A nanobody against a Mogibacterium histidine phosphatase family protein

The surface this nanobody covers on its target, a histidine phosphatase family protein from Mogibacterium, is made mostly of loops and mixes aromatic, aliphatic and charged side chains. All structures and outcomes here come from computational prediction, and real binding may differ.

Target: MRLYILRHGQTDLNSEKRFQGHMQTELNDVGIAQSEKVGELLRERGIKFDKIYCSPLERAIKTAEIATSETRDKFIIDDDLTEIDFGINEGRKYEELQGSKNNIFLSPGNYMPPEGGESLETLKFRVKRFLERVRDENDEGNILAVSHGTAIHMMLLYMRGMEFSDLWTEHVGNCNVTVVDIEGWELKIRDDLQIETDKYVK

Starting nanobody: QVQLVESGGGLVQAGGSLRLSCAASGIQIKGFTVAWYRQDPGKQRALVARIEPNGRLYYDDSVKGRFTISRDNAKNTVHLQMNSLKPEDTAVYYCNALIAMIEIEYWGQGTQVTVSS

Here is the predicted structure of the unmutated complex.
């Protein structure tokens, strides 16, 4: 089967460079346009999804609704697709935490979650659990999963067998699509098939 | 605190070589796009060389074949090997680190390179 992993469209917290984990936020105008664009790009490839897994967070659900032209009652809500919880740092600007082990972007290999935050180990465990569930529930077809920046980077890290210090070596922009071919226990990331929506709409 | 500290600049005769180093602290550079910029008096900074996390390289046409950017992830450093130096290479050189996903940049304080004829 082929798994398409879609990052939600832009929000104001993205453009303001703020930590955005479990906070409920809405797509901004750019995010709506990105969701429309990725939907167009998927239709141009003739892709129809047999199942749609989606994070429970509103920004992911709205991205999925716009990109697929389906309503949320058609989605399989999966908590393992939720963004990393940033705890007490939710809403803070990245620059406020320069040199802090609580800033996941600066030194992911040394990351210490803040109070109420989620560890990289926990995130890795639940994205692995999601990937295994999708494999076990689907033999063939096109599967969509709508998720978030840090969660998708952790999926890539897990699938490539990398260390936490490698978390940010790949770029996954808003409404970009990562493509993975799954055959039994073999996962093949299709870098040749990725969709870079953020190059069309910024 | 994130710090990028350049070293290895100085005075050198035309045709000589220098090796610039950028030591990073407070970040793990292997996830960053790292670049060297130059600044001439009264001008804006101009890109000289760049290395992406995936190893992709860029060089300005004026330095191709003479300069080599490299990264040592174990030492958390980036280097610019500058060969066949010319007087027009005289400038302040800055190390830059970018996290593309969040579009955040960090800059060093710069190191002077002076090439005499």
């Amino acid at each position: 089967m082929r798994l398409y992993i879609l990052r939600h469209g832009q929000t104001d917290l993205n453009s303001e460079k703020r930590f955005q984990g479990h906070m409920q936020t809405e797509l901004n105008d750019v995010g709506i346009a990105q969701s429309e664009k990725v939907g167009e790009l998927l239709r141009e490839r003739g892709i129809k999804f047999d199942k749609i897994y989606c994070s429970p967070l509103e920004r992911a659900i709205k991205t999925a609704e716009i990109a697929t032209s389906e309503t949320r009652d058609k989605f399989i809500i999966d908590d393992d697709l939720t963004e990393i919880d940033f705890g007490i740092n939710e809403g803070r600007k990245y620059e406020e935490l320069q040199g802090s082990k609580n800033n996941i972007f600066l030194s992911p290999g040394n990351y210490m979650p803040p109070e109420g935050g989620e560890s990289l180990e926990t995130l890795k465990f639940r994205v692995k659990r999601f990937l295994e569930r999708v494999r076990d529930e689907n033999d063939e077809g096109n599967i969509l999963a709508v998720s978030h920046g840090t969660a998708i980077h952790m999926m890539l890290l897990y699938m490539r067998g990398m260390e936490f210090s490698d978390l940010w070596t790949e770029h996954v922009g808003n409404c970009n699509v990562t493509v993975v071919d799954i055959e039994g226990w073999e996962l093949k990331i299709r870098d040749d098939l990725q969709i870079e929506t953020d190059k069309y709409v910024k | 605190q994130v710090q990028l500290v350049e070293s290895g600049g100085g005075l050198v005769q035309a045709g000589g070589s220098l090796r610039l180093s950028c030591a990073a602290s407070g970040i793990q550079i292997k996830g960053f796009t790292v670049a060297w910029y130059r600044q001439d008096p009264g001008k804006q900074r101009a890109l000289v060389a760049r290395i992406e996390p995936n190893g992709r390289l860029y060089y300005d046409d004026s330095v191709k074949g003479r300069f080599t950017i490299s990264r040592d992830n174990a030492k958390n450093t980036v280097h610019l090997q500058m060969n066949s130096l010319k007087p027009e290479d005289t400038a302040v050189y800055y190390c830059n680190a970018l996290i593309a996903m969040i579009e955040i940049e960090y800059w060093g304080q710069g190191t002077q390179v002076t090439v005499s004829s």

Numbering runs sequentially along each chain and follows no antibody scheme. Each mutant is compared with the template, the best design so far. Changes are always in the nanobody, whose binding loops are CDR1, CDR2 and CDR3.

The first mutant combines Gly31Phe in CDR1, where glycine grazes target Trp168, with Pro53His in CDR2, where proline rests on target Thr169. Is it expected to retain less affinity than the template?

Prediction: Yes, far less. No reliable pose emerges. Either new ring might crowd this target loop.

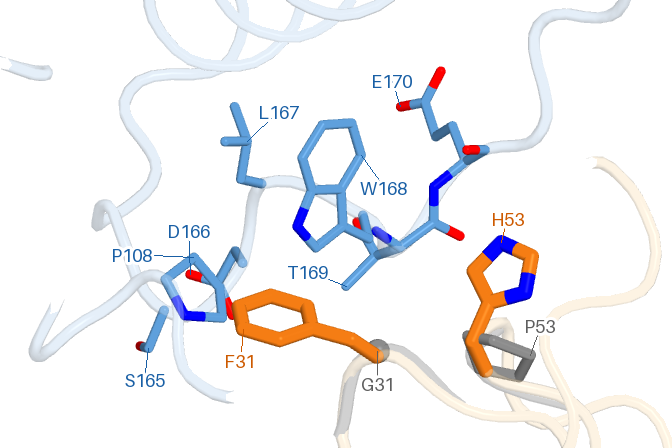
Gly31Phe and Pro53His overlaid on the template's pose near target Trp168 and Thr169, with old side chains gray, new ones orange and target residues blue. The close-ups each come from a single predicted structure, whose polar contacts are dashed; the text goes by what most predictions agree on, which may be fewer bonds.

Gly26Trp and Gly31Glu replace CDR1 glycines that brush target Leu106 and Ser107, and target Trp168, respectively. Should we expect binding to stay intact or shift?

Prediction: It shifts, much for the worse. The model cannot place the mutant confidently. Tryptophan may be too bulky, or target Asp166 may repel the glutamate.

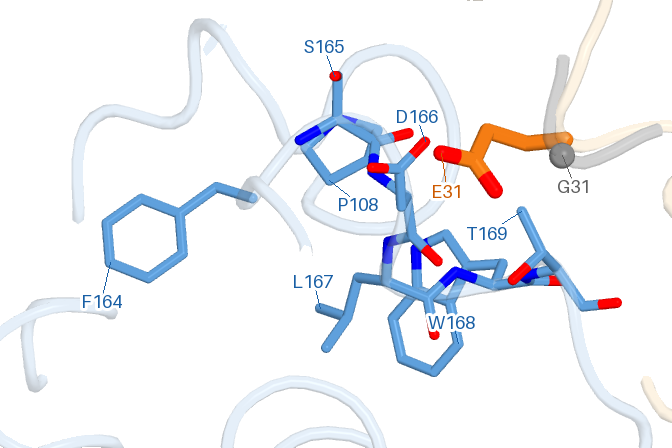
Gly31Glu overlaid on the template's pose near target Asp166 and Trp168.

Gly26Lys comes with Lys30Tyr and Met101Tyr. Lys30 forms a salt bridge with target Asp166 and a hydrogen bond with Ser165, while Met101 in CDR3 nestles among target Phe105, Gly149, His153 and Trp168. Is the modelled binding tighter or looser?

Prediction: Looser. The pose is uncertain, but tyrosine cannot supply the charge at 30 and may fit poorly at 101.

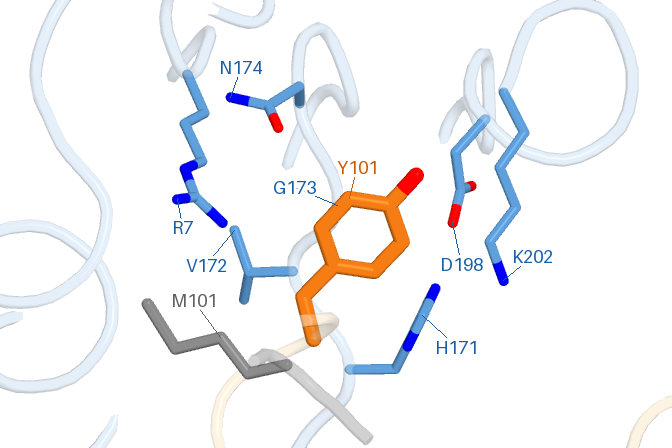
Met101Tyr near target Arg7, His171 and Val172.

Gly31Lys alters the glycine beside target Trp168, and Ile104Lys replaces a CDR3 side chain lying against target Lys17 and Tyr94. Gain, loss or wash?

Prediction: A large loss. With no dependable pose, one possible explanation is repulsion between the new Lys104 and target Lys17.

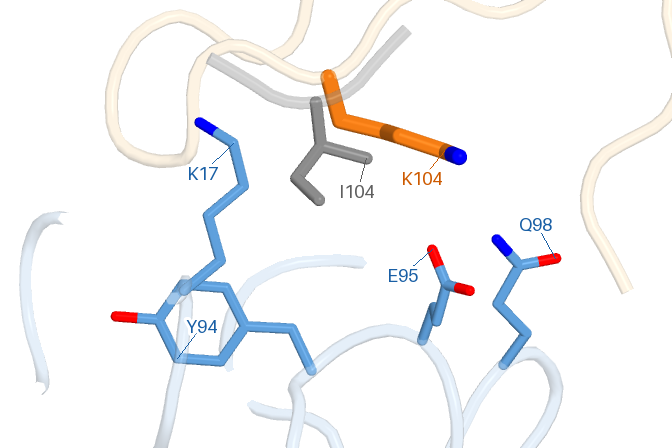
Ile104Lys near target Lys17 and Tyr94.

Gly31Asn joins Ala100Arg and Met101Gln. Gly31 and Ala100 only skim target Trp168 and His171, respectively, and Met101 fills the space by target His153 and Trp168. Is this mutant expected to retain less affinity than the template?

Prediction: No, it holds more, and becomes the template. Asn31 packs against target Trp168 and hydrogen-bonds to the backbone of Ser165, Trp168 and Thr169. Arg100 lies on target His171. Gln101 stays against target Trp168 while hydrogen-bonding to His153, His171 and the Val172 backbone, and the nanobody's Ile99 now reaches Trp168 too. Amides both donate and accept hydrogen bonds, which probably suits these polar groups, though no single change can be credited.

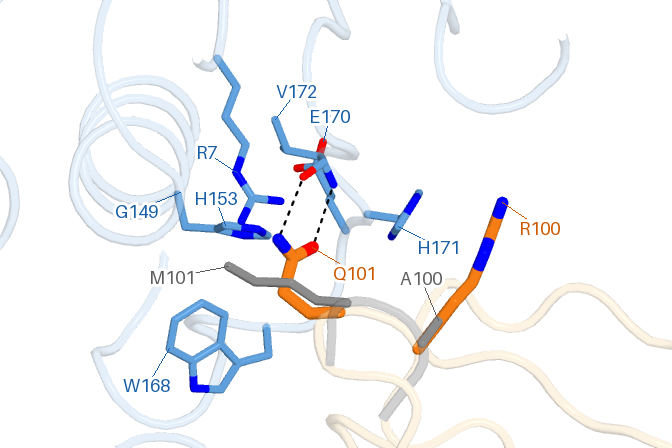
Met101Gln and Ala100Arg with target His153, Trp168, His171 and Val172.

Arg100Ala shortens the side chain on target His171, and Tyr106Asn replaces the CDR3 ring on target Leu106. Should we expect binding to stay intact or shift?

Prediction: It shifts sharply for the worse, leaving no trustworthy pose. The starting design docks with Ala100, so suspicion leans toward the lost ring.

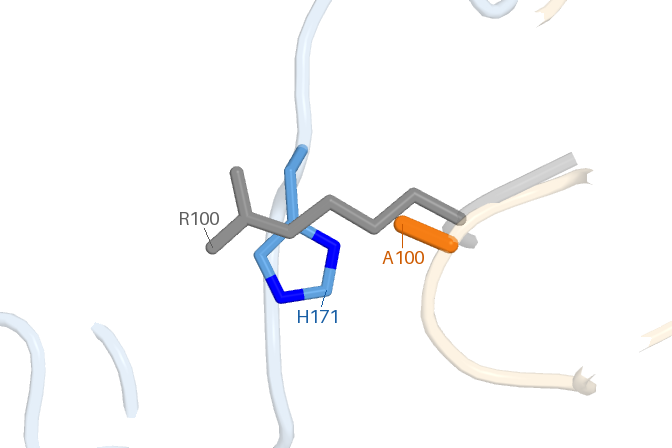
Arg100Ala overlaid on the template's pose beside target His171.

Gly26Phe, at the edge of target Leu106 and Ser107, accompanies Pro53Asn and Asn54Thr. Pro53 sits on target Thr169, which Asn54 just brushes. Is the modelled binding tighter or looser?

Prediction: Much looser. The placement is unresolved. Phenylalanine may lack room, or CDR2 may need proline's rigidity.

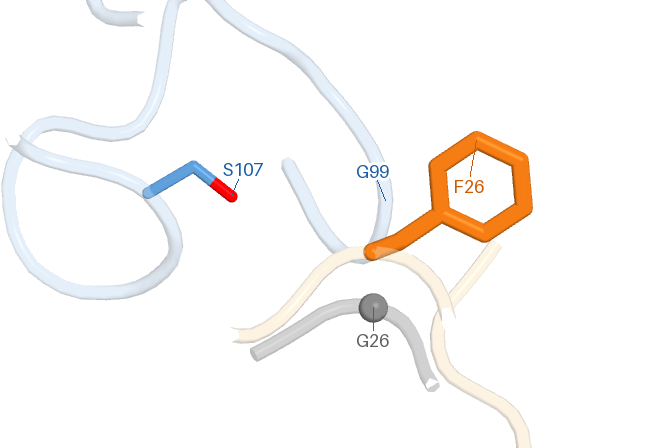
Gly26Phe near target Gly99 and Ser107.

Arg100His and Tyr106Trp alter the side chains resting on target His171 and Leu106, respectively. Gain, loss or wash?

Prediction: A loss. Trp106 covers target Leu106 and Gln98, but His100 hardly reaches His171. Gln101 gains contact with target Phe105 and moves its backbone hydrogen bond from target Val172 to Glu170. Reduced packing at 100 or this rearrangement may outweigh the larger ring.

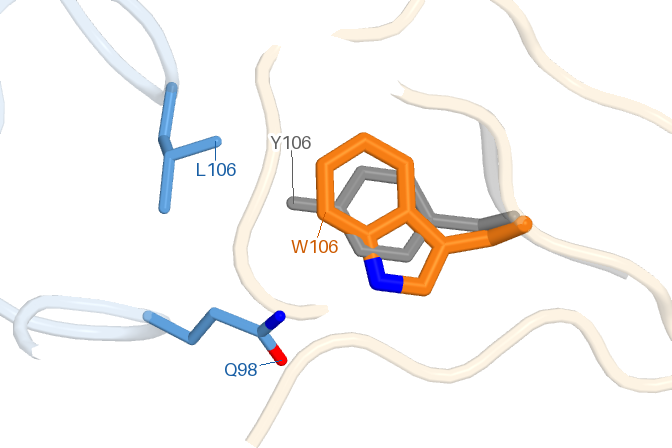
Tyr106Trp with target Gln98 and Leu106.

Gly26Leu enlarges the residue skirting target Leu106 and Ser107, and Pro53His replaces the proline on target Thr169. Is this mutant expected to retain less affinity than the template?

Prediction: Yes, far less, with no convincing pose. Both changes echo earlier losses, but their effects cannot be separated.

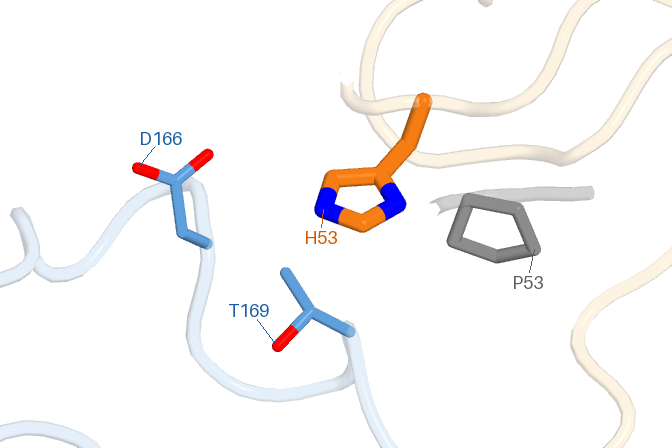
Pro53His near target Asp166 and Thr169.

Arg100Asp reverses the charge beside target His171. Glu103Tyr replaces a CDR3 residue that forms a salt bridge with target Lys202 and, through its backbone, a hydrogen bond with Lys17. Should we expect binding to stay intact or shift?

Prediction: It shifts, much for the worse. The model finds no secure arrangement. Tyrosine cannot keep the salt bridge, and aspartate is probably too short to cover the histidine.

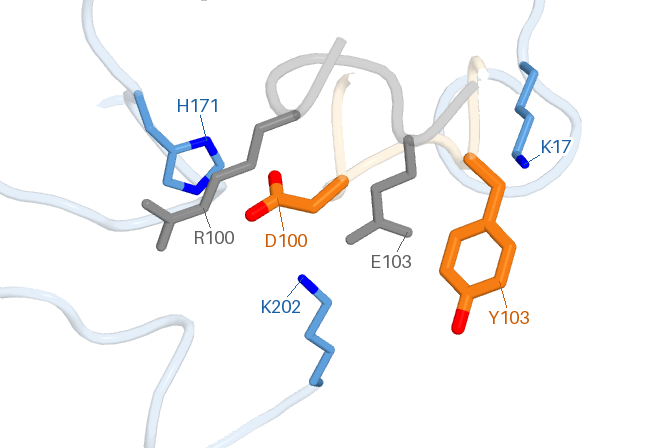
Arg100Asp and Glu103Tyr overlaid on the template's pose near target Lys17, His171 and Lys202.

Asn31His, Phe32Trp and Pro53Arg come together. Asn31 hydrogen-bonds to the target backbone around Trp168, Phe32 grazes target Phe105 and Leu106, and Pro53 meets target Thr169. Is the modelled binding tighter or looser?

Prediction: Far looser, and the pose is in doubt. Every change adds bulk, and histidine may be unable to copy asparagine's hydrogen bonds.

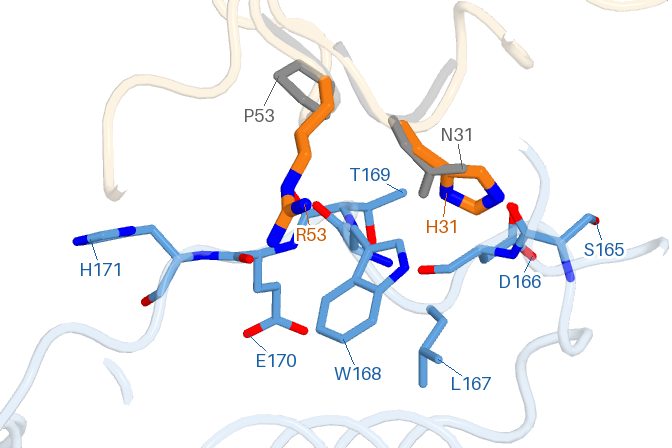
Asn31His and Pro53Arg overlaid on the template's pose along target Ser165 to His171.

Ile27Met in CDR1 and Tyr106Val in CDR3 both replace side chains packed against target Leu106. Gain, loss or wash?

Prediction: A loss. Met27 only brushes target Leu106 and Ser107, and Val106 makes no lasting contact. Ile99 also leaves target Trp168, Ile104 leaves target Lys17, and Gln101 loses its bond to target Val172. Uncovering the hydrophobic Leu106 plausibly unsettles the wider interface.

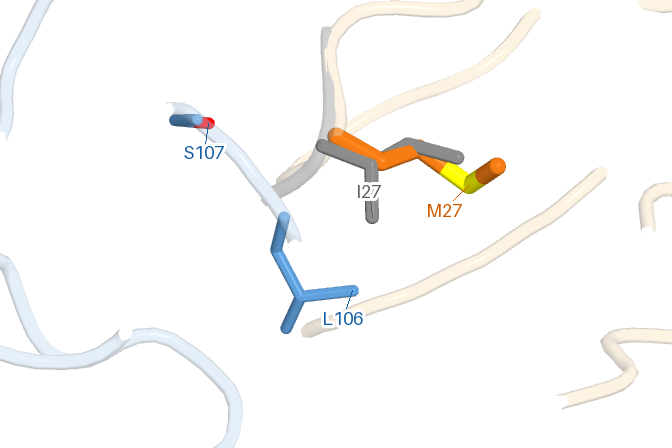
Ile27Met beside target Leu106 and Ser107.

Lys30Arg alters the partner of target Ser165 and Asp166. It comes with Ile99Leu, against target Phe105 and Trp168, and Ile102Val, against target Tyr94 and Phe105. Is this mutant expected to retain less affinity than the template?

Prediction: No, it holds more, and all three changes carry forward. Arg30 keeps the salt bridge and packing but drops the hydrogen bond to target Ser165. Leu99 and Val102 keep the same aromatic partners, while Ile104 slips off target Lys17. The contacts do not explain the gain; a subtly better fit is possible.

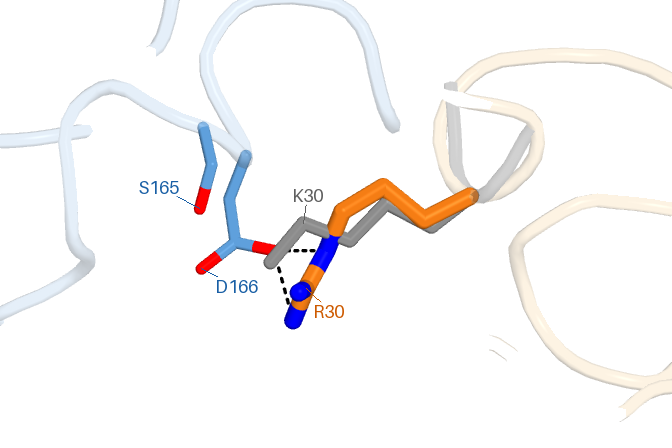
Lys30Arg with target Ser165 and Asp166.

Arg30Leu replaces the residue paired with target Asp166, Phe32Pro the ring skimming target Phe105 and Leu106, and Ile104Leu a side chain on target Tyr94 and Leu106. Should we expect binding to stay intact or shift?

Prediction: It shifts for the worse. Leu30 touches target Asp166 and Thr169 without a salt bridge, Pro32 has no steady partner, and Leu104 keeps only Tyr94. Leu99 leaves target Trp168. The nanobody's Gln1 and Val2 pick up target Gln98 and Leu106, respectively, apparently too little to offset the lost charge pair and packing.

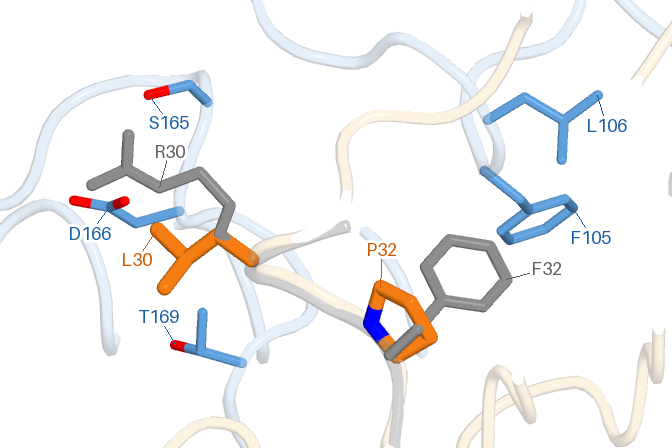
Arg30Leu and Phe32Pro with target Phe105, Leu106, Asp166 and Thr169.

Leu99Phe enlarges the side chain on target Phe105 and Trp168, and Val102Leu the one on target Tyr94 and Phe105. Is the modelled binding tighter or looser?

Prediction: Much looser. Both keep their partners, and the Leu102 backbone even adds a hydrogen bond to target Lys17, so the contacts offer no explanation. Shape may matter, since isoleucine, as large as leucine, is tolerated at 102.

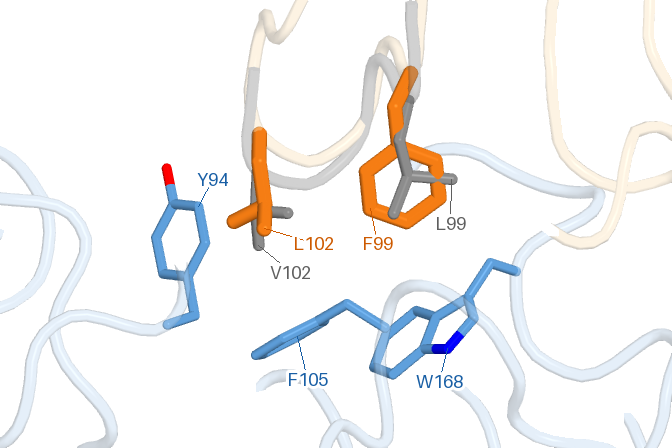
Val102Leu and Leu99Phe with target Tyr94, Phe105 and Trp168.

Gln28Ser joins Asn31Phe and Tyr106Asp. Gln28 in CDR1 hydrogen-bonds to the backbone of target Leu106 and Gly109 and lies against Ser107 and Ser165. Asn31 bonds to the target backbone around Trp168, and Tyr106 covers target Leu106. Gain, loss or wash?

Prediction: A large loss, with no credible pose. Phenylalanine's side chain cannot hydrogen-bond, serine has little reach, and aspartate is a poor neighbor for leucine; any could contribute.

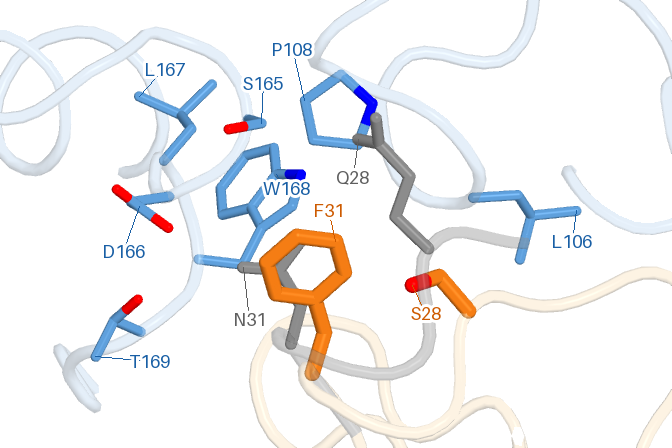
Asn31Phe and Gln28Ser near target Leu106, Ser165 and Trp168.

Arg30Ser, Leu99Asp and Tyr106Val replace, in order, the salt bridge partner of target Asp166, the side chain on target Phe105 and Trp168, and the ring on target Leu106. Is this mutant expected to retain less affinity than the template?

Prediction: Yes, far less. Ser30 and Asp99 scarcely reach the target, Val106 has no stable contact, and Gln101 trades the backbone of target Val172 for that of Glu170. Losing charge pairing and hydrophobic cover together is the likely cause.

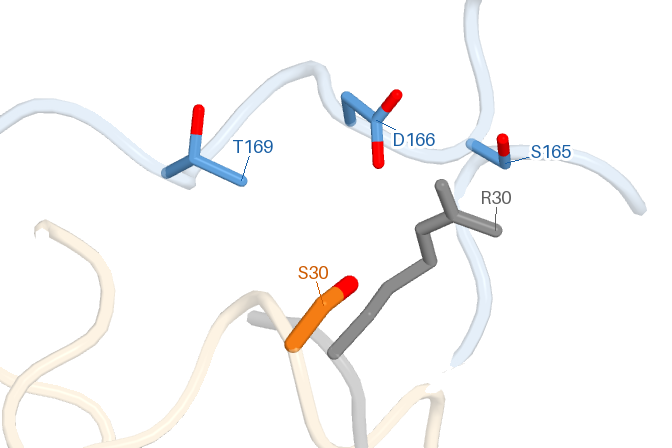
Arg30Ser near target Ser165, Asp166 and Thr169.

Gly26Ala adds a methyl group by target Leu106 and Ser107, while Leu98Tyr alters a CDR3 residue with no consistent target contact. Should we expect binding to stay intact or shift?

Prediction: It shifts for the better, and both changes are kept. Ala26 grazes the same residues plus target Gly99, Tyr98 still has no steady partner, and Leu99 loses target Trp168. These contacts do not account for the gain; either change might stabilize a nanobody loop.

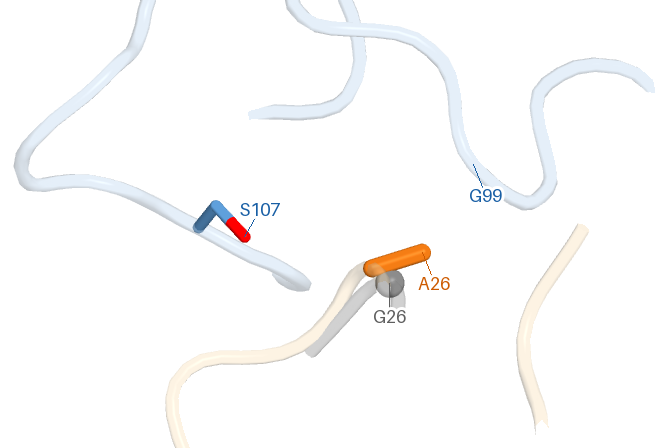
Gly26Ala near target Gly99 and Ser107.

This mutant is the best overall, with a confidently modelled interface and predicted binding far better than the start. It carries Gly26Ala, Lys30Arg, Gly31Asn, Leu98Tyr, Ile99Leu, Ala100Arg, Met101Gln and Ile102Val.

Final nanobody: QVQLVESGGGLVQAGGSLRLSCAASAIQIRNFTVAWYRQDPGKQRALVARIEPNGRLYYDDSVKGRFTISRDNAKNTVHLQMNSLKPEDTAVYYCNAYLRQVEIEYWGQGTQVTVSS

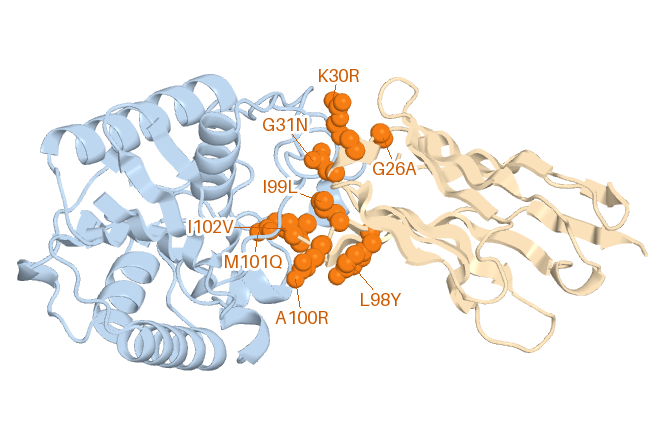
The final complex, with the target pale blue, the nanobody pale orange and side chains that differ from the start as orange spheres.

On this target, the predictions favor hydrophobic cover for Tyr94, Phe105 and Leu106, supplied by the nanobody's Ile27, Leu99, Val102, Ile104 and Tyr106. They favor amides at 28 and 31 to bond with exposed target backbone, and at 101 to engage target His153 and His171. They also favor a positive side chain at 30 for target Asp166, glutamate at 103 for target Lys202, arginine at 100 on target His171, and proline at 53 on target Thr169.

The predictions argue against anything much larger than alanine at 26, rings or charges at 31, replacing Pro53, small side chains at 106, and giving up either salt bridge. Because every mutant combines changes, these preferences are inferences rather than isolated effects.